Q: The target is a Knr4/Smi1-like domain-containing protein from Streptomycetaceae, and the sequence may be only one domain of it.
Target sequence: MTYTHDQRPTEATLDFLRSAFPPEWRESALGPEAVAEWERENGVVLPEPYRTFVAEISNGSGLGPAGDGGLQPLGRLPDTWPDLGSRQPGEPFPLEAAWPWEDDEGVDAEDPRIDAAFTKGSVVLGSEDGQSFWLLLTSGPRRGEVWMIADVGAIPVPGDDAWGFEEWVRRWHTGNDWWD
The starting binder is a 71-residue, three-helix minibinder.
Starting sequence: LDITSYLKFAFKALEYYILNAPNFSLDNPIDKEAMESFLLIKQYLKGAKFTKEEKEELAKKSRKILKEVYK

Structure prediction before any mutation:
């Protein structure tokens, strides 16, 4: 079964997301017009179900899988995000495979793919602990997946299929945290 | 990256390797070590008490394993 990030989520998915983020933990949803404007300005179409989540349910939250302050509002960066200049969500995310680059002896710390993995082809969902961050891939061959990134590497959230926003939330919500 | 933050990253990288390696087998010594480190980090993240020295040794071992399995 191929999961698609281009169609409105099922009502079952939306009901789950509403249950995971109760009203007292929601921020004002952006609405579909503000989401479309953000997408136009950034040259992307946000992957579902994240697109509908921020448009109709909540734009950011103090709750969620991201351990340090919950979910960021669309386009906002955690306070501890490294100063790497402009972000380009419309440029392809440069990695197609997990890469703990710190442990790759042939890699220079200034390898341009490392900075590109931080700045291209994603939005930042939040911070785990101020030092590692959760990305939703917006452009490139693995669009729709959630990845963890830190100064030591970038790793997709594991799963049988391409993992996305819903599965990242579900693992946290049903298990306790993303590592259960 | 402090040691707890590194261990969260290493846990994710080990989990990804274990779930996605095409010939993963506990008969392979490096795969066995990967599973053992994964399980120890999981215990730590779930609240088990580790000394600073134990955390440092676990991180060192995890780096060695990740270097081998992701090369």
């Amino acid at each position: 079964m191929t999961y698609t990030h281009d169609q409105r989520p099922t009502e079952a998915t939306l009901d789950f997301l509403r249950s995971a983020f109760p009203p007292e933990w929601r921020e004002s949803a952006l609405g579909p017009e503000a989401v479309a404007e953000w997408e136009r300005e950034n040259g992307v179409v946000l992957p579902e179900p994240y697109r509908t989540f921020v448009a109709e349910i909540s734009n950011g939250s103090g709750l969620g899988p991201a351990g340090d302050g919950g979910l960021q509002p669309l386009g906002r960066l955690p306070d501890t995000w490294p100063d790497l200049g402009s972000r380009q969500p419309g440029e392809p995310f440069p990695l197609e495979a997990a890469w703990p680059w710190e442990d790759d002896e042939g890699v220079d710390a200034e390898d341009p793919r490392i900075d590109a993995a931080f700045t291209k082809g994603s939005v930042v969902l939040g911070s785990e602990d101020g030092q590692s961050f959760w990305l939703l891939l917006t452009s490139g061959p693995r669009r729709g997946e959630v990845w963890m990134i830190a100064d030591v590497g970038a790793i997709p959230v594991p799963g049988d299929d391409a993992w996305g926003f819903e599965e990242w939330v579900r693992r946290w919500h049903t298990g306790n945290d993303w590592w259960d | 990256l402090d040691i707890t933050s590194y261990l969260k990253f290493a846990f994710k990288a080990l989990e990804y390797y274990i779930l996605n390696a095409p010939n993963f087998s506990l008969d392979n010594p490096i795969d066995k070590e990967a599973m053992e480190s994964f399980l120890l980090i999981k215990q730590y993240l779930k609240g088990a008490k580790f000394t600073k020295e134990e955390k440092e040794e676990l991180a060192k071992k995890s780096r060695k394993i990740l270097k081998e399995v992701y090369k």
Where on the target does it sit?

A: On a patch with a greasy middle and a charged rim. The target's Pro100, Met148, Val152, Ile155, Pro158, Trp178 and Trp179 offer nonpolar surface, much of it covered by the binder's helix 1. Around them lie the target's acids: Glu102, Asp103, Glu105, Glu128, Asp129 and Asp180. Several binder lysines and an arginine face these, while the binder's Glu15 pairs with the target's Arg171. Nothing here comes from laboratory measurement: the structures are models, and every effect on binding is a computed prediction.

Q: The first mutation is Asn20 to Tyr, near the end of helix 1. Asn20 only grazes the target's Pro158 and Gly159. What does a large aromatic do there?

A: It is predicted to be harmless, with no real change, so the incumbent remains the starting design. Tyr20 does gain contacts: it rests against the target's Pro158 and its side chain hydrogen-bonds to the backbone of Gly159. Perhaps these add little because this is the edge of the interface.

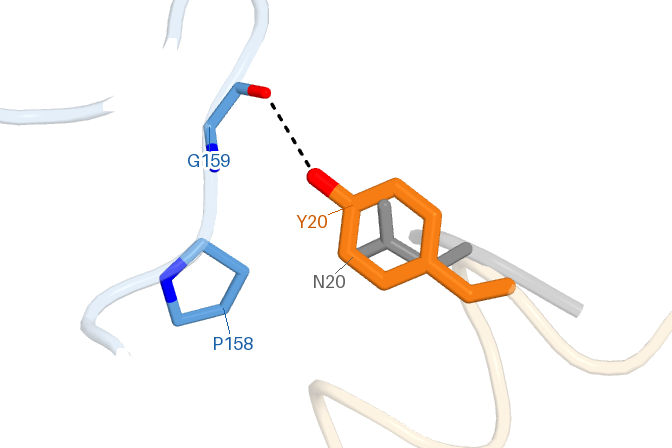
Asn20 to Tyr, with the old side chain in gray, the new one in orange and the target's Pro158 and Gly159 in blue. Only one of the repeated predictions is pictured each time, with dashes for its possible hydrogen bonds; the description keeps to bonds found in a majority of the models.

Q: Next is Phe9 to Asn, in the middle of helix 1's contact face. Phe9 lies against the target's Pro100, Val152, Gly153 and Ile155. Can a small polar side chain stand in?

A: The mutation is predicted to be severely harmful, and the incumbent stays. The model no longer settles on a way of docking, so there are no new contacts to read. A likely reason is that polar Asn cannot replace the nonpolar surface Phe9 gives this pocket.

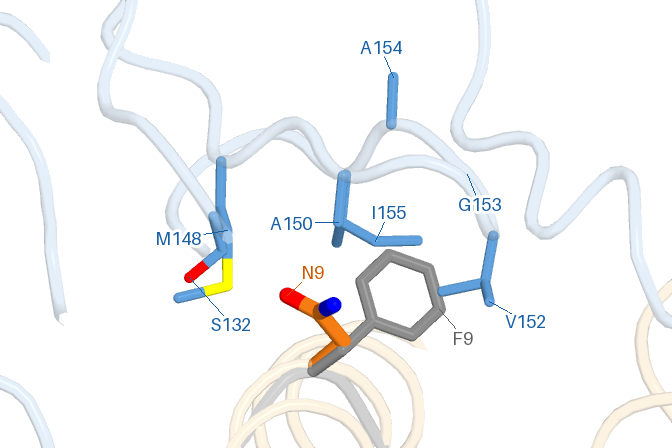
Phe9 to Asn, with the variant laid onto the earlier design's pose, near the target's Met148, Val152 and Ile155.

Q: Two mutations on helix 3 come together: Arg63 to Gln and Leu66 to Arg. Arg63 forms a salt bridge with the target's Glu102, and Leu66 lightly brushes Asp103. Does moving the positive charge matter?

A: Hardly: the pair is predicted to be harmless, and the incumbent is kept. Gln63 still hydrogen-bonds to the target's Glu102, while Arg66 makes a salt bridge with Asp103. One charge contact is exchanged for another, which may be why the balance holds.

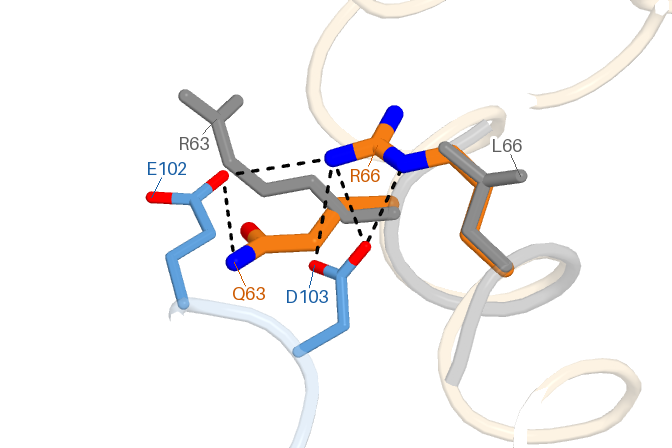
Arg63 to Gln and Leu66 to Arg, beside the target's Glu102 and Asp103.

Q: Back to position 9, now Phe9 to Leu, paired with Lys42 to Glu on helix 2. Phe9 has the contacts already described; Lys42 sits at the margin near the target's Trp179 and Asp180. Is a nonpolar replacement enough?

A: Together they are predicted to be strongly harmful, and the design is not carried forward. Again no reliable docked arrangement emerges. Leu is smaller than Phe and not aromatic, and Glu42 puts a negative charge near the target's Asp180. Either could contribute, and this round cannot separate them.

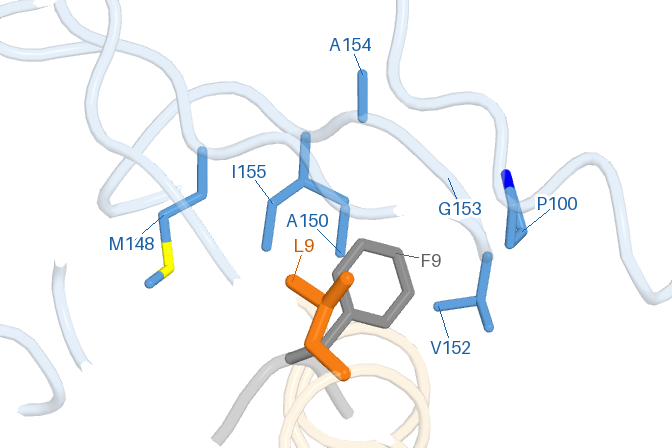
Phe9 to Leu, with the target's Pro100, Val152 and Ile155 among the residues drawn.

Q: The next pair is Lys8 to Tyr on helix 1 and Arg63 to Asn on helix 3. Lys8 touches the target's Trp178 and forms a salt bridge with Glu128; Arg63 pairs with Glu102. What happens when both positive charges go?

A: A large loss: the pair is predicted to be harmful, and the incumbent survives. The model finds no dependable pose. Removing two positive charges that face target acids is a plausible cause. Since Arg63 to Gln passes in an earlier pair, suspicion leans toward Lys8, but Asn is shorter than Gln and the question stays open.

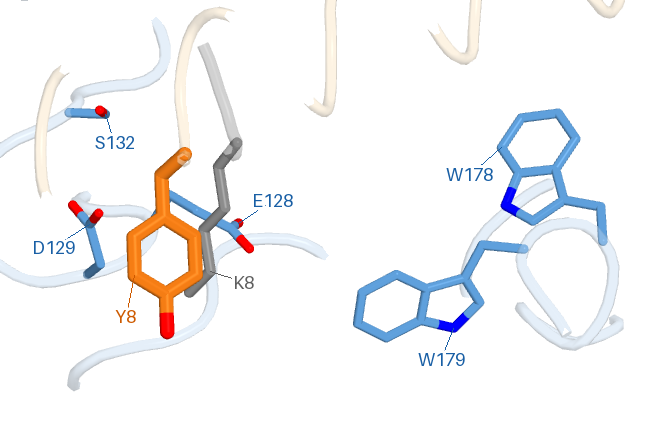
Lys8 to Tyr, near the target's Glu128, Asp129, Trp178 and Trp179.

Q: Now Leu19 to Phe, late in helix 1, where Leu19 leans on the target's Pro158. Does a bigger nonpolar group help?

A: It neither helps nor hurts; the mutation is predicted to be harmless and is not adopted. Phe19 holds no lasting contact with the target, so even the touch on Pro158 goes. That contact probably contributes little.

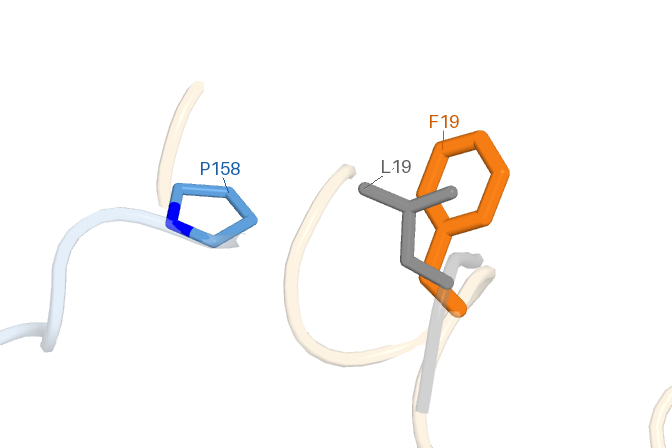
Leu19 to Phe, beside the target's Pro158.

Q: Two mutations arrive together: Leu1 to Met, in the loop before helix 1, and Phe38 to Tyr, on helix 2. Leu1 touches the target's Gln131, Ala150 and Val152, whereas Phe38 touches nothing on the target. What is the effect?

A: The pair is predicted to be helpful, by a clear margin, and becomes the new incumbent. Yet Met1 meets the same three target residues as Leu1, and Tyr38 still stays clear of the target. The contacts do not explain the gain, and neither mutation can claim it alone.

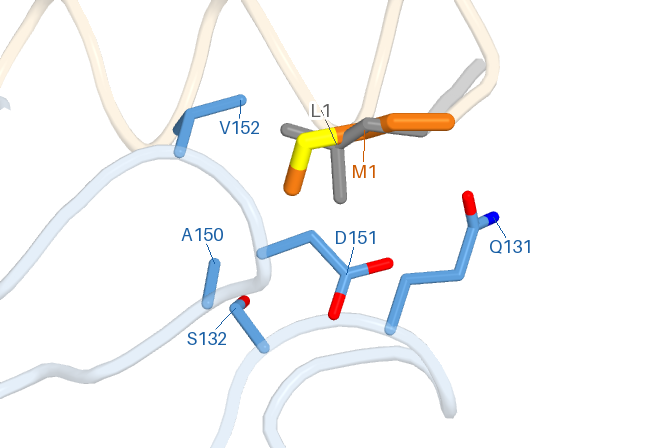
Leu1 to Met, near the target's Gln131, Ala150 and Val152.

Q: On that incumbent, helix 2 takes Leu45 to Met. Leu45 rests on the target's Trp179. Is the exact nonpolar shape important?

A: Apparently not, since the mutation is predicted to be harmless; the incumbent stands. Met45 loses steady contact with the target, but the binder's Leu19 now reaches Trp179 and Glu15 reaches Trp178. Such neighboring contacts may make up for the loss.

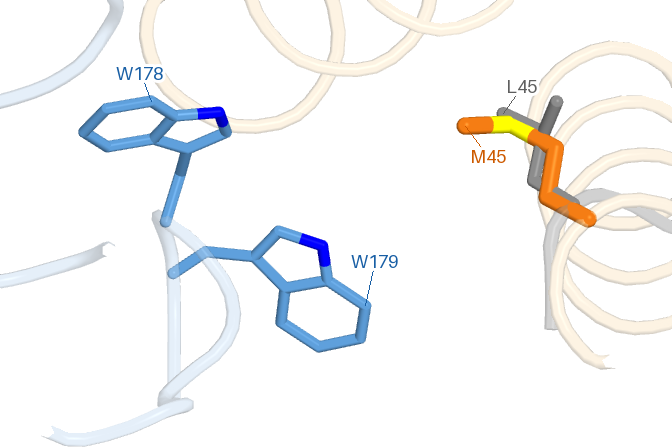
Leu45 to Met, beside the target's Trp178 and Trp179.

Q: Next come Phe11 to Leu on helix 1 and Leu66 to Lys on helix 3. Phe11 lies against the target's Trp178 and Trp179; Leu66 only skims Asp103. Do they hold up together?

A: They do not: the pair is predicted to be badly harmful and is dropped. The docking is no longer settled. Losing Phe11's aromatic surface beside two tryptophans is the likelier reason, because a positive charge at position 66 is tolerated in the earlier Arg pair. No round tests Phe11 alone, however.

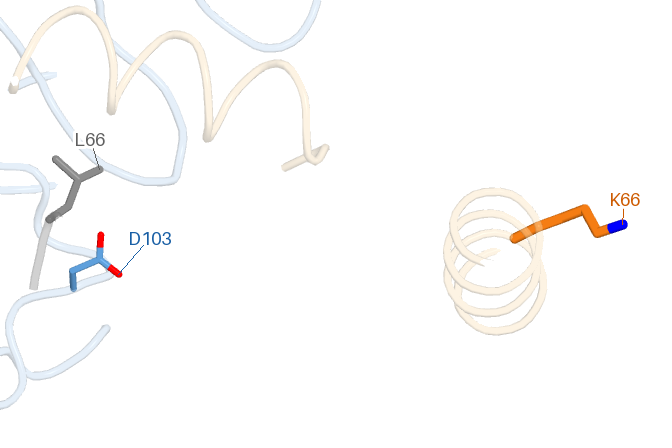
Leu66 to Lys, with the variant laid onto the earlier design's pose, near the target's Asp103.

Q: Two tyrosines change next: Tyr6 to Leu on helix 1 and Tyr70 to Thr on helix 3. Tyr6 makes slight contact with the target's Asp103 and Val152, and Tyr70 covers Ala98 and Pro100. Are smaller side chains acceptable?

A: As a pair they are predicted to be greatly harmful, leaving the incumbent in place. Leu6 touches the target's Val152 and Thr70 still meets Ala98 and Pro100, but the whole binder shifts. Its Phe9 loses Pro100, and Asp2 loses its hydrogen bond to Gln131. Less aromatic surface may weaken the hold, though the two mutations cannot be told apart.

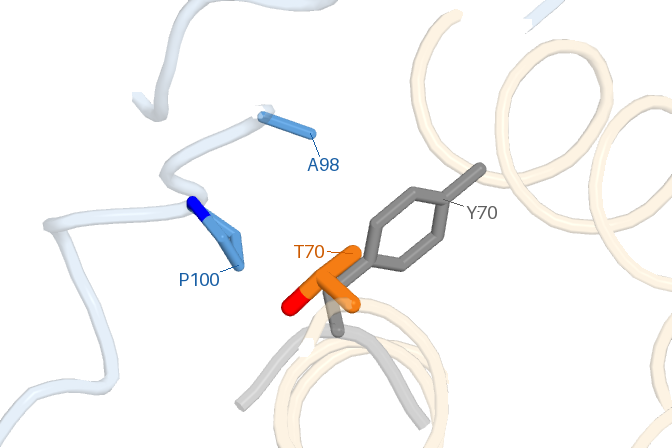
Tyr70 to Thr, with the old binder laid onto the new pose, beside the target's Ala98 and Pro100.

Q: Now Lys12 to Phe on helix 1, with Asn23 to Asp in the loop after it. Lys12 touches the target's Met148, Ile155 and Trp178 but sits near the like-charged Arg171. Asn23 has no target contact. What does the exchange bring?

A: It is predicted to be helpful, clearly so, and this design becomes the incumbent. Phe12 lies against the target's Trp134, Met148, Val157, Trp178 and Trp179, while Asp23 remains clear of the target. A nonpolar side chain plausibly suits this greasy spot better than a positive one near Arg171, but Asp23's share is unknown.

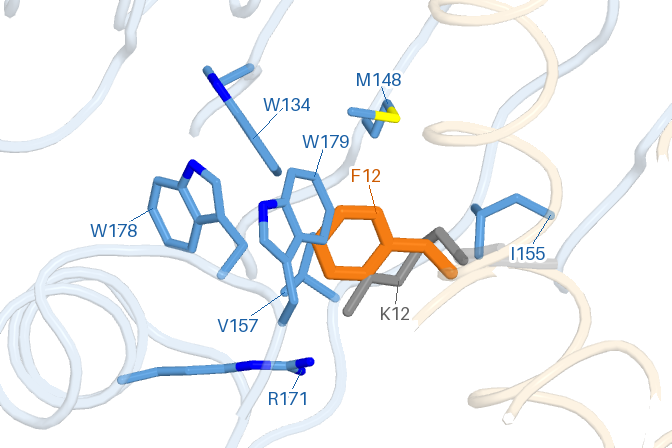
Lys12 to Phe, among the target's Trp134, Met148, Arg171, Trp178 and Trp179.

Q: Helix 2 then takes Lys42 to Arg. Lys42 touches the target's Trp179, and its side chain hydrogen-bonds to that residue's backbone. Does one positive side chain serve as well as another?

A: Seemingly, yes. The mutation is predicted to be harmless, without displacing the incumbent. Arg42 keeps its contact with Trp179 but not the hydrogen bond. The retained positive charge and surface contact may be enough.

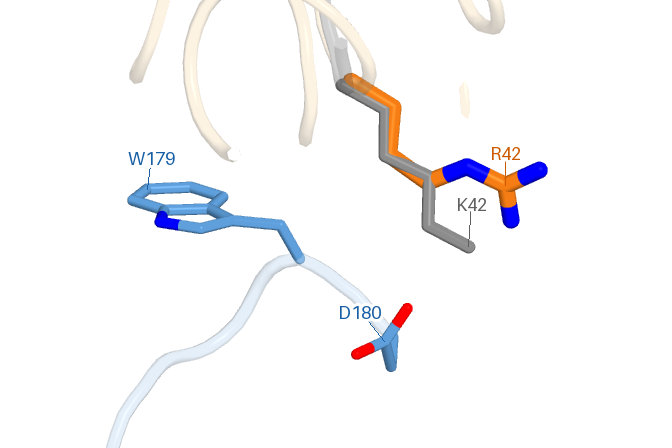
Lys42 to Arg, near the target's Trp179 and Asp180.

Q: Close by, Lys46 to Glu reverses a charge. Lys46 lies against the target's Trp179 and forms a salt bridge with Asp180. How costly is the reversal?

A: Surprisingly, it is predicted to be harmless, and the incumbent continues. Glu46 loses both contacts and sits near the like-charged Asp180. The salt bridge therefore seems to contribute little, perhaps because it lies at the charged rim.

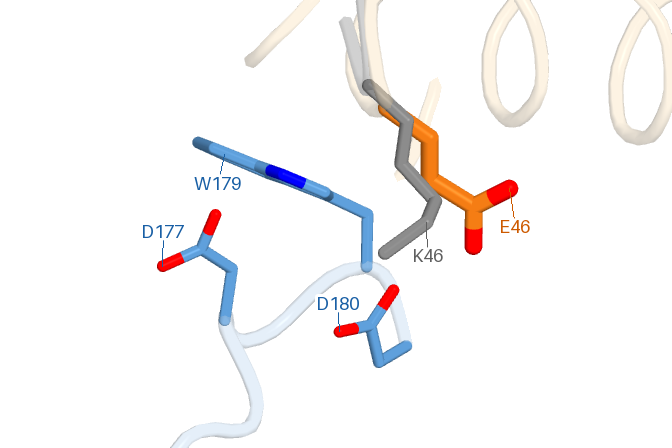
Lys46 to Glu, near the target's Asp177, Trp179 and Asp180.

Q: The next two are Lys8 to Pro on helix 1 and Leu45 to Ile on helix 2. Lys8 touches the target's Trp179 and pairs with Glu128 and Asp129; Leu45 touches Trp179. Does the interface survive?

A: Not well: the pair is predicted to be profoundly harmful, so it is set aside. Ile45 keeps Trp179, but Pro8 has only faint contact with the target, and Asp2's backbone hydrogen bond to Gln131 disappears. Proline tends to disrupt helices and carries no positive charge, so it is the likelier culprit, though not an isolated one.

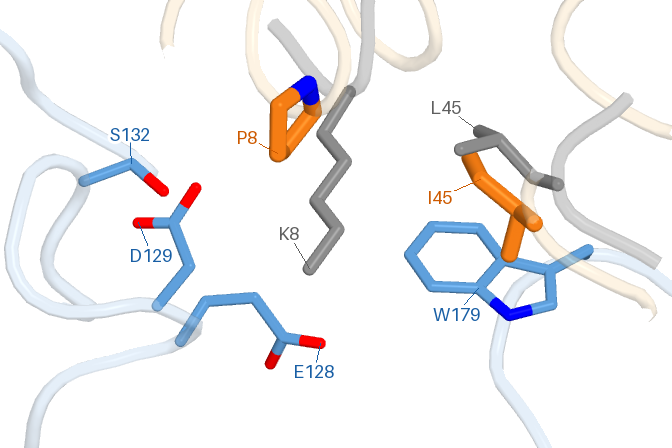
Lys8 to Pro and Leu45 to Ile, near the target's Glu128, Asp129 and Trp179.

Q: Tyr6 to Phe and Lys46 to Tyr are tried together. Tyr6 touches the target's Val152, and Lys46 has the Trp179 and Asp180 contacts. What becomes of them?

A: The two are predicted to be harmless together, and the incumbent does not change. Phe6 has no steady target contact. Tyr46 touches the target's Asp177, Trp178 and Trp179, and its side chain hydrogen-bonds to the backbone of the first two. These new contacts may offset the lost salt bridge.

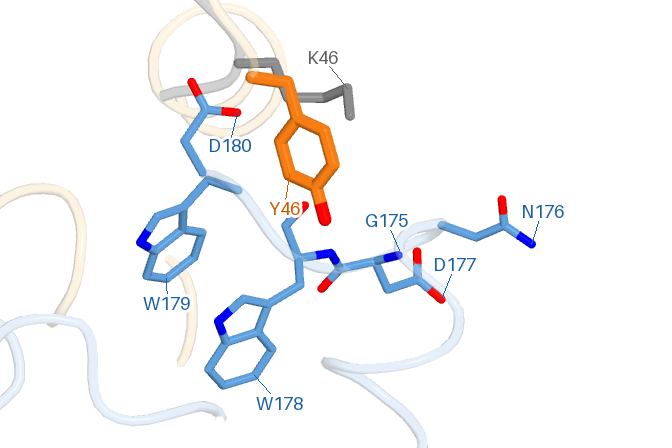
Lys46 to Tyr, near the target's Asp177, Trp178, Trp179 and Asp180.

Q: Then Lys46 to Trp, alone, at the same place and with the same starting contacts. Does the larger aromatic fit?

A: It is predicted to be harmful, and heavily so; the incumbent remains. No trustworthy pose is left to inspect. Tyr46 is tolerated, so aromaticity itself is not the obvious problem. Trp's greater bulk might be, but the contacts cannot confirm it.

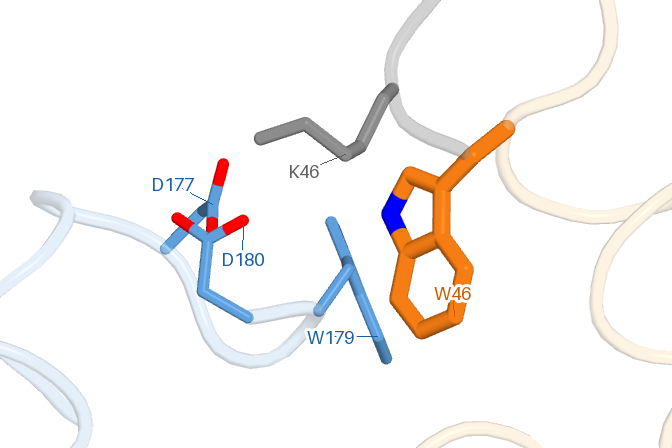
Lys46 to Trp, with the variant laid onto the earlier design's pose, near the target's Asp177, Trp179 and Asp180.

Q: On helix 1, Tyr16 to Phe removes just a hydroxyl. Tyr16 covers the target's Ala98, Ile155, Pro156 and Pro158. Is that hydroxyl needed?

A: It appears dispensable: the mutation is predicted to be harmless, and the incumbent holds. Phe16 keeps Ala98, Pro156 and Pro158, losing only Ile155. The shared aromatic ring probably does most of the work.

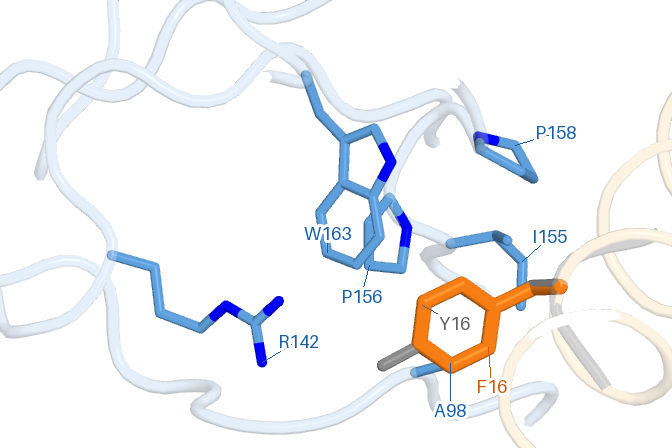
Tyr16 to Phe, near the target's Ala98, Ile155, Pro156 and Pro158.

Q: Position 12 returns, with Phe12 to Leu. Phe12 touches the target's Trp134, Met148, Val157, Trp178 and Trp179. What does the smaller nonpolar side chain do?

A: Alone, it is predicted to be helpful, again plainly, and replaces the incumbent. Leu12 keeps all those target contacts except Val157 and adds Ile155. Elsewhere, Lys8 loses its salt bridge with Asp129 and Lys42 loses Trp179. Leu evidently supplies enough nonpolar surface, but the contacts do not show why it beats Phe.

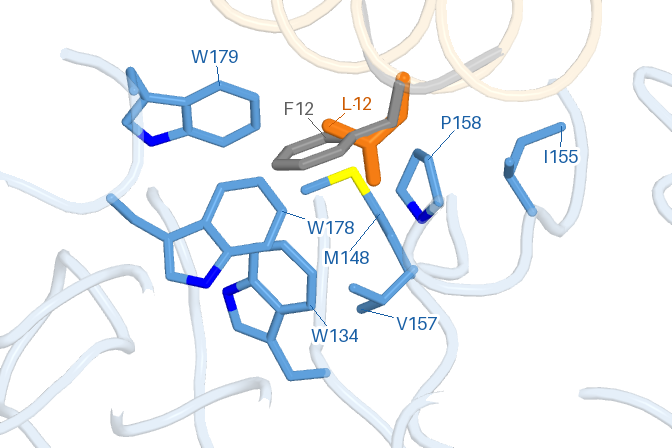
Phe12 to Leu, among the target's Trp134, Met148, Ile155, Val157, Trp178 and Trp179.

Q: Which design is best overall?

A: This last one. It differs from the start by Leu1 to Met, Lys12 to Leu, Asn23 to Asp and Phe38 to Tyr, and is predicted to be far better than the start.
Final sequence: MDITSYLKFAFLALEYYILNAPDFSLDNPIDKEAMESYLLIKQYLKGAKFTKEEKEELAKKSRKILKEVYK

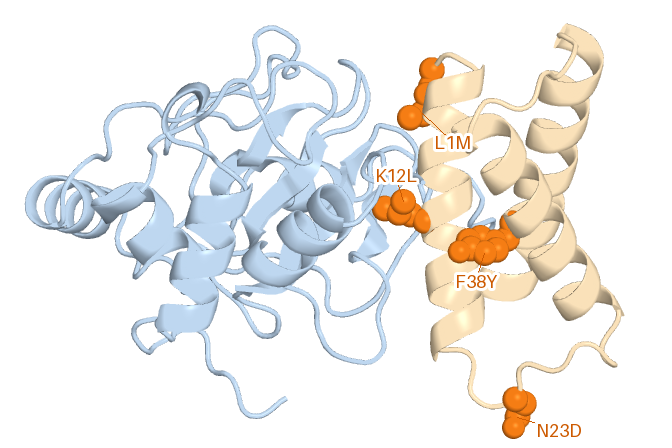
The whole final complex, with the target in pale blue, the binder in pale orange and the side chains that differ from the start as orange spheres.

Q: What, then, does this target want from a binder?

A: The predictions favor a nonpolar helix 1 face with positive charge beside it. Position 9 wants Phe: Asn fails alone, and Leu fails alongside Lys42 to Glu. Phe11 is also worth keeping beside the target's tryptophans, though its Leu test is paired. Position 12 favors Leu over Phe, and a nonpolar side chain over Lys, with Asn23 to Asp sharing that first step. Position 16 needs an aromatic ring, as Tyr or Phe.

Lys8 is best kept facing the target's Glu128, since both replacements fail, each in a pair. Tyr70 also deserves caution, as its only change fails together with Tyr6 to Leu. The rim is more forgiving: position 42 accepts Lys or Arg, position 63 accepts Arg or Gln in the pair tried, and position 46 accepts Lys, Glu or, in a pair, Tyr, but not Trp. Positions 19, 20 and 45 tolerate the single changes tried. What to avoid is polarity in the greasy center, proline within helix 1, and the assumption that every added contact improves predicted binding.